A site that mixes long, charged side chains with hydrophobic ones, across both loops and strands, poses a problem of desolvation: a binder must cover the nonpolar surface while compensating the polar groups it shields from water. The site considered here belongs to carcinoembryonic antigen-related cell adhesion molecule 21 from Myotis, and the binder is an antibody Fv. All structures and effects on binding are computational judgments of a modelled interface, not measurements.

Target sequence: MEFPAAPARRGLVPWLGLLLAGPASVPTLLASNTTVTENEDAVVMTCYTDEIFITWLFNATSLQLKERMKLSRNRRTLTINPVRREDAGNYQCKVSNPVSSTESAPVELYVKY

Starting Fv: VH: DVQLQESGPGLVKPSQSLSLTCSVTGYSITSLFEWNWIRQFPGNKLEWMGYIDDKGNTAYNPSLKNRVSITRDTSKNQFFLKLNSVTAEDTARYYCTRFRNGLNYWGQGTLVTVSA VL: DIVMTQSQKFMSTSVGDRVSITCKASQNVYINLAWYQQKPGQSPKLLIYSLNNRNTGVPDRFTGSGSGTDFTLTINNMKSEDLADYFCQQDLSDPLTFGAGTKLELK

Numbering runs sequentially along each chain. The prefixes H: and L: mark the heavy and light chains, and target residues have no prefix. Each mutant is made from, and compared with, the best design so far, called the template.

When H:R100Q is introduced into the starting Fv, predicted binding improves. The starting design cannot be placed reliably on the target, so H:Arg100 has no assignable contacts. In the mutant, H:Gln100 of CDR-H3 hydrogen-bonds to the backbone of Lys66 and Met69. A neutral amide may suit this lysine- and arginine-rich stretch better than another positive charge. The mutant becomes the template.

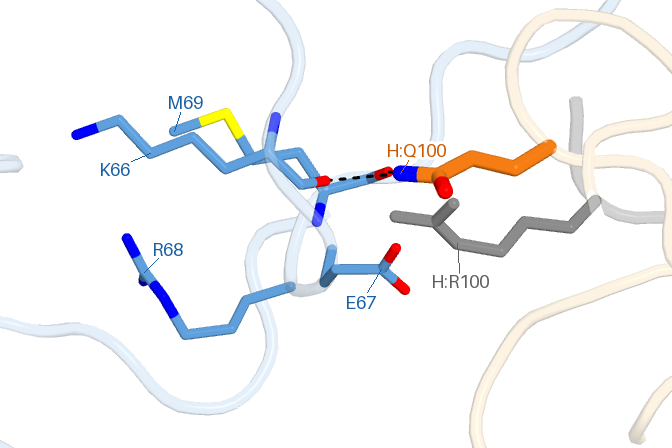
H:R100Q near Lys66, Glu67, Arg68 and Met69, with the old side chain in gray, the new one in orange and target residues in blue. Only one of the repeated predictions is pictured each time, with dashes for its possible hydrogen bonds; the discussion ignores those that don't recur across predictions.

The H:N101Q mutation is predicted to leave the Fv better able to bind. In CDR-H3, H:Asn101 only grazes Leu65, whereas H:Gln101 packs against it. The extra methylene probably supplies reach while preserving the amide. This mutation is carried forward.

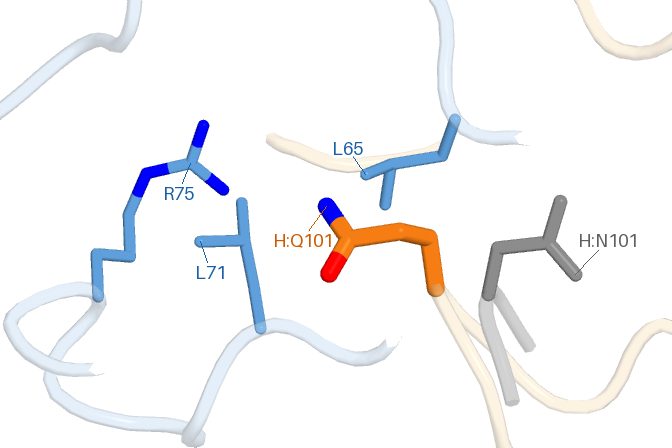
H:N101Q beside Leu65, Leu71 and Arg75.

For H:Q101F, the computed result is much weaker binding. H:Phe101 rests on Leu65 as the glutamine does; elsewhere, L:Leu96 gains packing on Arg73 and L:Ile31 loses its contact with Arg75. Reaching Leu65 thus seems insufficient, and a rigid ring may shift how the Fv sits. The template keeps H:Gln101.

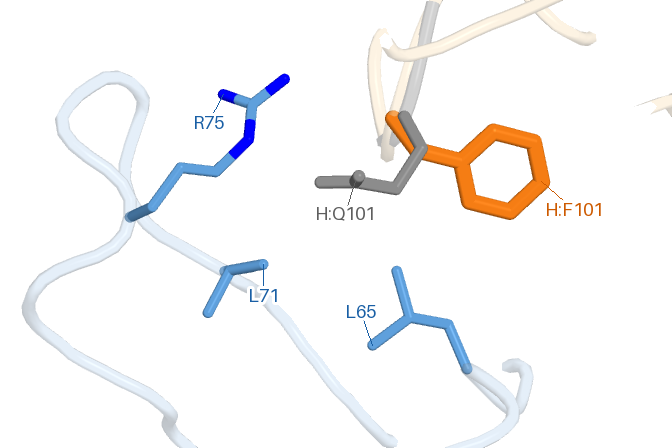
H:Q101F beside Leu65, Leu71 and Arg75.

Relative to the template, H:F33Y is expected to be detrimental to binding. H:Phe33 of CDR-H1 lies against Glu67, Met69 and Lys70. Tyrosine retains the packing on Met69 and Lys70, loses that on Glu67, and hydrogen-bonds to the backbone of Lys66, Glu67 and Met69. These bonds may not repay the cost of desolvating the hydroxyl. Phenylalanine stays.

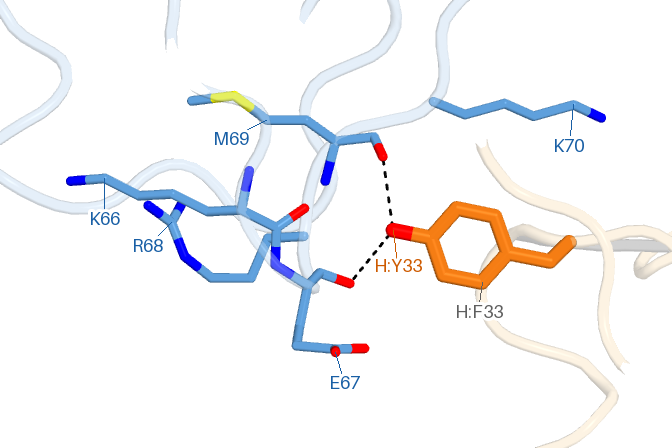
H:F33Y with the target segment from Lys66 to Lys70.

For the H:R98N mutant, modelled binding deteriorates sharply. H:Arg98 of CDR-H3 forms a salt bridge with Glu67, and with asparagine there the Fv has no dependable docked position. A short, neutral side chain presumably cannot replace an ion pair that helps to locate the binder. The mutation is dropped.

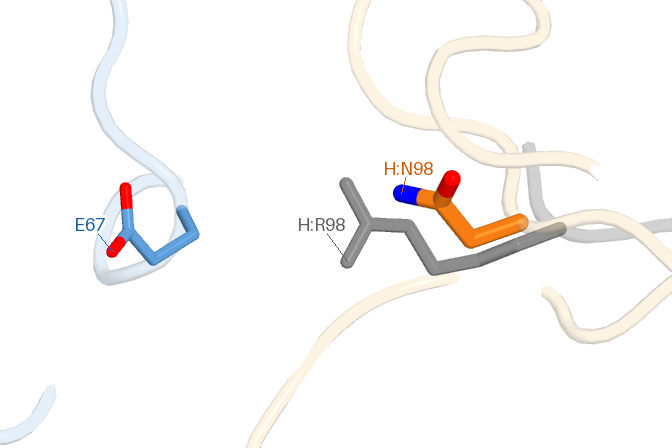
H:R98N with Glu67.

The calculations read H:L32F as a large loss for binding. H:Leu32 of CDR-H1 nestles among Arg68, Met69, Lys70, Thr79 and Asn81. Phenylalanine meets the same residues, so the contacts do not explain the result, although a larger, flat side chain may fit them less well. The template is unchanged.

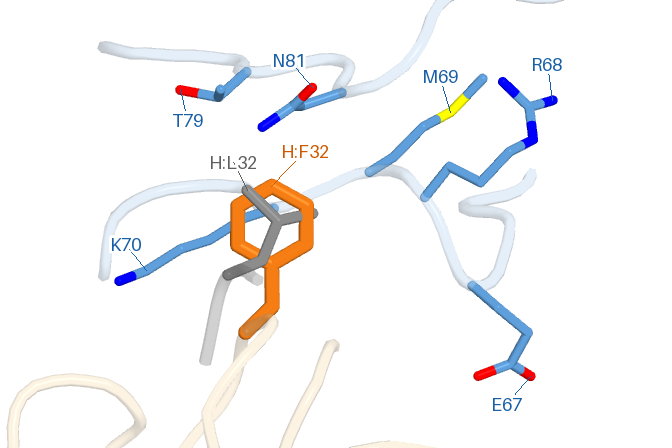
H:L32F among Arg68, Met69, Lys70, Thr79 and Asn81.

When H:Y27R and H:R98Y are introduced together, predicted binding is greatly weakened. Both original residues engage Glu67: H:Tyr27 of CDR-H1 through packing and a hydrogen bond to its backbone, and H:Arg98 through the salt bridge. The mutant yields no trustworthy complex. Given H:R98N, removing the arginine could be enough, and the effect of H:Y27R remains unresolved. Neither is retained.

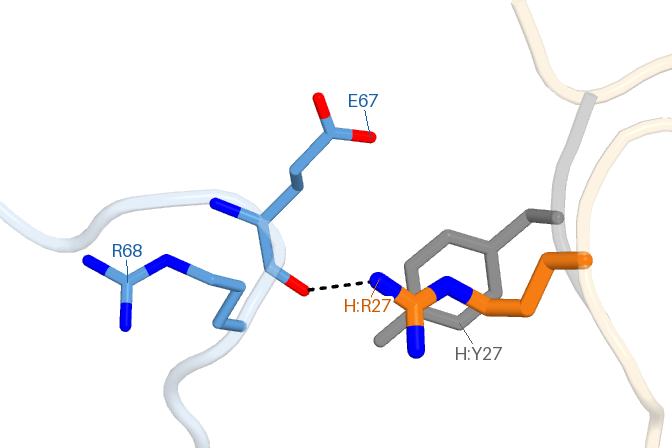
H:Y27R beside Glu67 and Arg68.

The H:L32N mutation is expected to leave the Fv far less able to bind. Leucine packs between the Arg68 to Lys70 segment and the strand bearing Thr79 and Asn81, whereas the asparagine mutant has no well-defined binding mode. The two side chains are similar in size, which suggests that nonpolar character matters here. H:Leu32 remains.

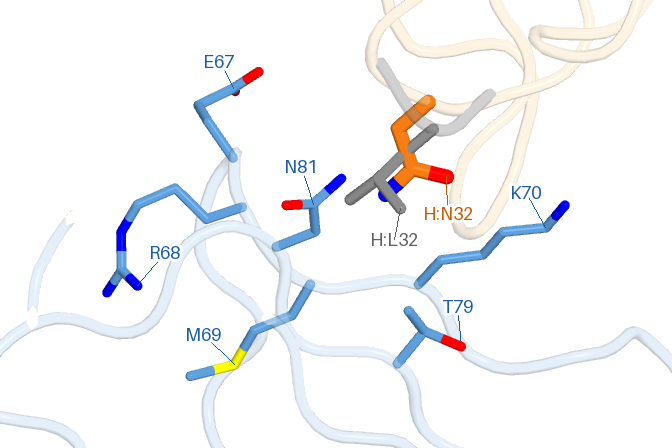
H:L32N, overlaid on the template's pose, among Arg68, Met69, Lys70, Thr79 and Asn81.

For H:S31I combined with H:F99L, the computed result is tighter binding. In CDR-H1, H:Ile31 only brushes Asn81, as the serine does. In CDR-H3, H:Phe99 marginally contacts Arg73, and H:Leu99 has no persistent partner on the target.

The contact changes lie elsewhere. H:Gln100 shifts its hydrogen bonding from the backbone of Lys66 and Met69 to that of Leu71, H:Gln101 bonds to the Ser72 backbone, and H:Leu103 packs against Glu67, while H:Asp54 loses its salt bridge with Lys70. The gain may come from a resettling of CDR-H3, but it cannot be assigned to either mutation alone. Both enter the template.

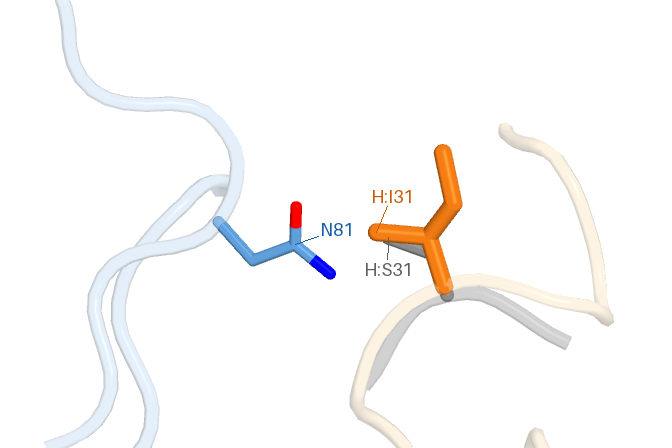
H:S31I with Asn81.

Relative to the new template, H:Y51Q is predicted to be neutral for binding. H:Tyr51 of CDR-H2 scarcely reaches Arg73, whereas glutamine hydrogen-bonds to it. However, the H:Glu34 salt bridge with Arg73, the H:Gln101 bond to Ser72 and the packing of H:Tyr105 on Glu67 disappear, plausibly cancelling the gain. The mutation is not adopted.

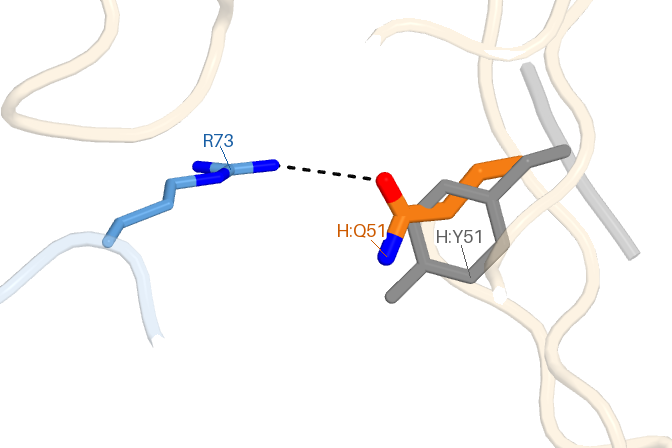
H:Y51Q with Arg73.

For the L:I31M mutant, modelled binding persists essentially unchanged. Isoleucine and methionine at this CDR-L1 position both lie against Phe53 and Arg75, so one hydrophobic side chain appears to substitute for the other. The H:Gln101 bond to Ser72 is lost without evident cost. L:Ile31 is kept.

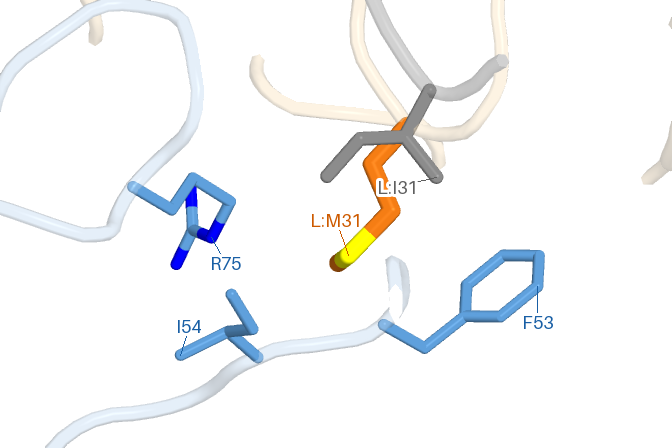
L:I31M beside Phe53, Ile54 and Arg75.

The calculations count H:Q100F with L:L96Y as a loss for binding. H:Phe100 trades the glutamine's bond to the Leu71 backbone for packing on Leu65, Lys70 and Leu71. In CDR-L3, where L:Leu96 only skims Arg73, tyrosine both packs against it and hydrogen-bonds to it. The H:Gln101 bond to Ser72 also lapses. Lost backbone bonding may outweigh the added contacts, but the two mutations cannot be separated, and neither is kept.

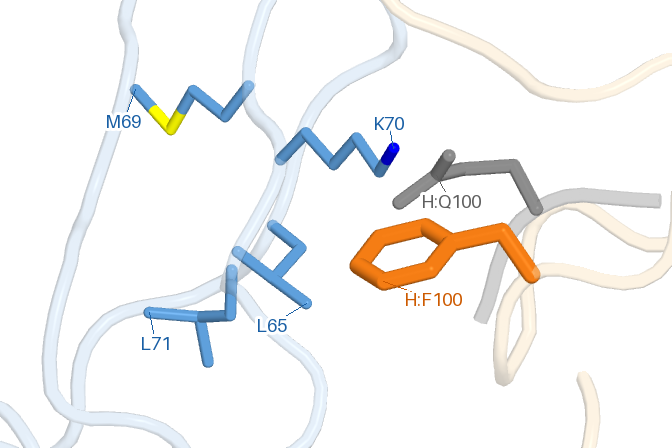
H:Q100F near Leu65, Met69, Lys70 and Leu71.

When L:L96I is introduced into the template, predicted binding stays about the same. Isoleucine turns the leucine's marginal contact with Arg73 into packing, and L:Asp91 also comes to rest on Arg73, while H:Tyr105 ceases to pack on Glu67. These changes may offset one another. The template stands.

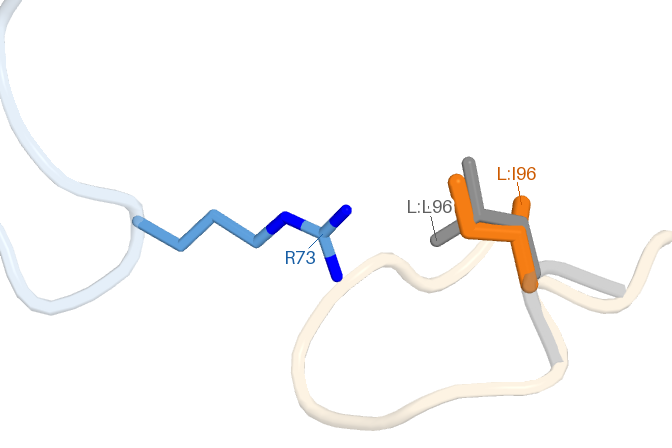
L:L96I with Arg73.

The L:I31W mutation is expected to leave the Fv about as able to bind as before. Tryptophan keeps the isoleucine's contacts with Phe53 and Arg75 and extends to Ile52 and Asn74, but H:Tyr105 again loses its packing on Glu67. The position seems to accept bulk without rewarding it. Isoleucine is retained.

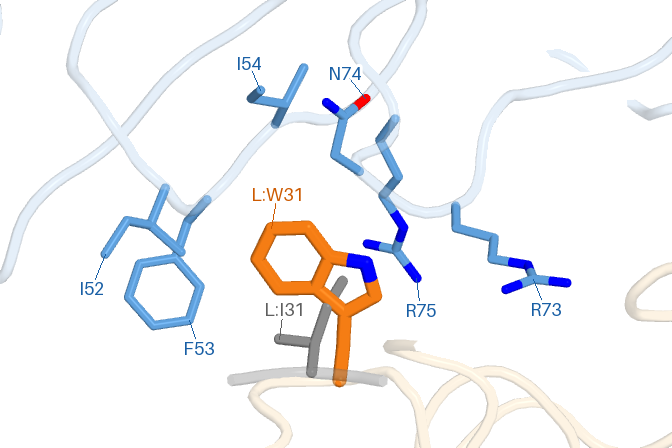
L:I31W near Ile52, Phe53, Asn74 and Arg75.

For H:L32T, the computed result is much weaker binding. H:Leu32 packs against Arg68, Met69, Lys70, Thr79 and Asn81, and its own backbone hydrogen-bonds to Lys70. With threonine, the placement of the Fv becomes uncertain. A shorter, polar, β-branched residue probably cannot fill the same space. The mutation is discarded.

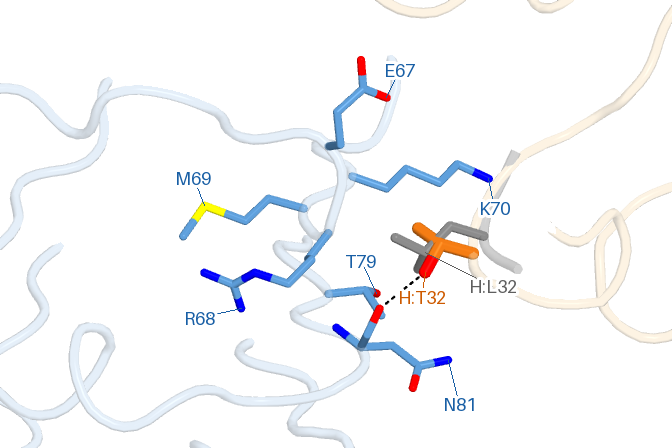
H:L32T among Arg68, Met69, Lys70, Thr79 and Asn81.

The best design overall carries H:S31I, H:F99L, H:R100Q and H:N101Q. It is predicted to bind far better than the starting Fv, with moderate confidence in the modelled interface.

Final Fv: VH: DVQLQESGPGLVKPSQSLSLTCSVTGYSITILFEWNWIRQFPGNKLEWMGYIDDKGNTAYNPSLKNRVSITRDTSKNQFFLKLNSVTAEDTARYYCTRLQQGLNYWGQGTLVTVSA VL: DIVMTQSQKFMSTSVGDRVSITCKASQNVYINLAWYQQKPGQSPKLLIYSLNNRNTGVPDRFTGSGSGTDFTLTINNMKSEDLADYFCQQDLSDPLTFGAGTKLELK

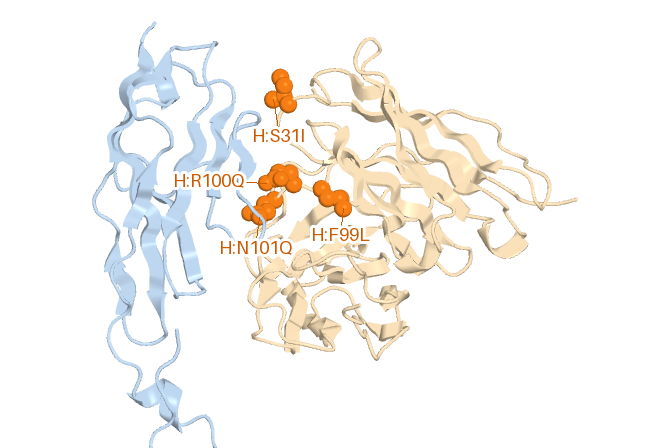
The whole final complex, with the target in pale blue, the binder in pale orange and side chains that differ from the start as orange spheres.

For this target, the predictions favor heavy-chain loops fitted closely to the segment from Leu65 to Arg73. H:Leu32 is preferred to aromatic or polar replacements, and H:Phe33 to its hydroxylated counterpart. Glu67 appears to need the long, positive H:Arg98, with H:Tyr27, H:Leu103 and H:Tyr105 packed around it. In CDR-H3, the neutral amides H:Gln100 and H:Gln101 are favored and bond to the target's backbone. H:Ile31 and H:Leu99 are supported only as a pair.

The remaining modelled contacts pair H:Glu34 with Lys70 and Arg73, L:Asp94 with Arg73, L:Asn32 with the Arg73 backbone, L:Ser50 with Arg75 and L:Tyr30 with Ile52. L:Ile31 can give way to other hydrophobic residues, but extra contact there or around Arg73 brings no predicted gain. The predictions argue chiefly against replacing H:Leu32, removing H:Arg98 or putting phenylalanine in place of H:Gln101.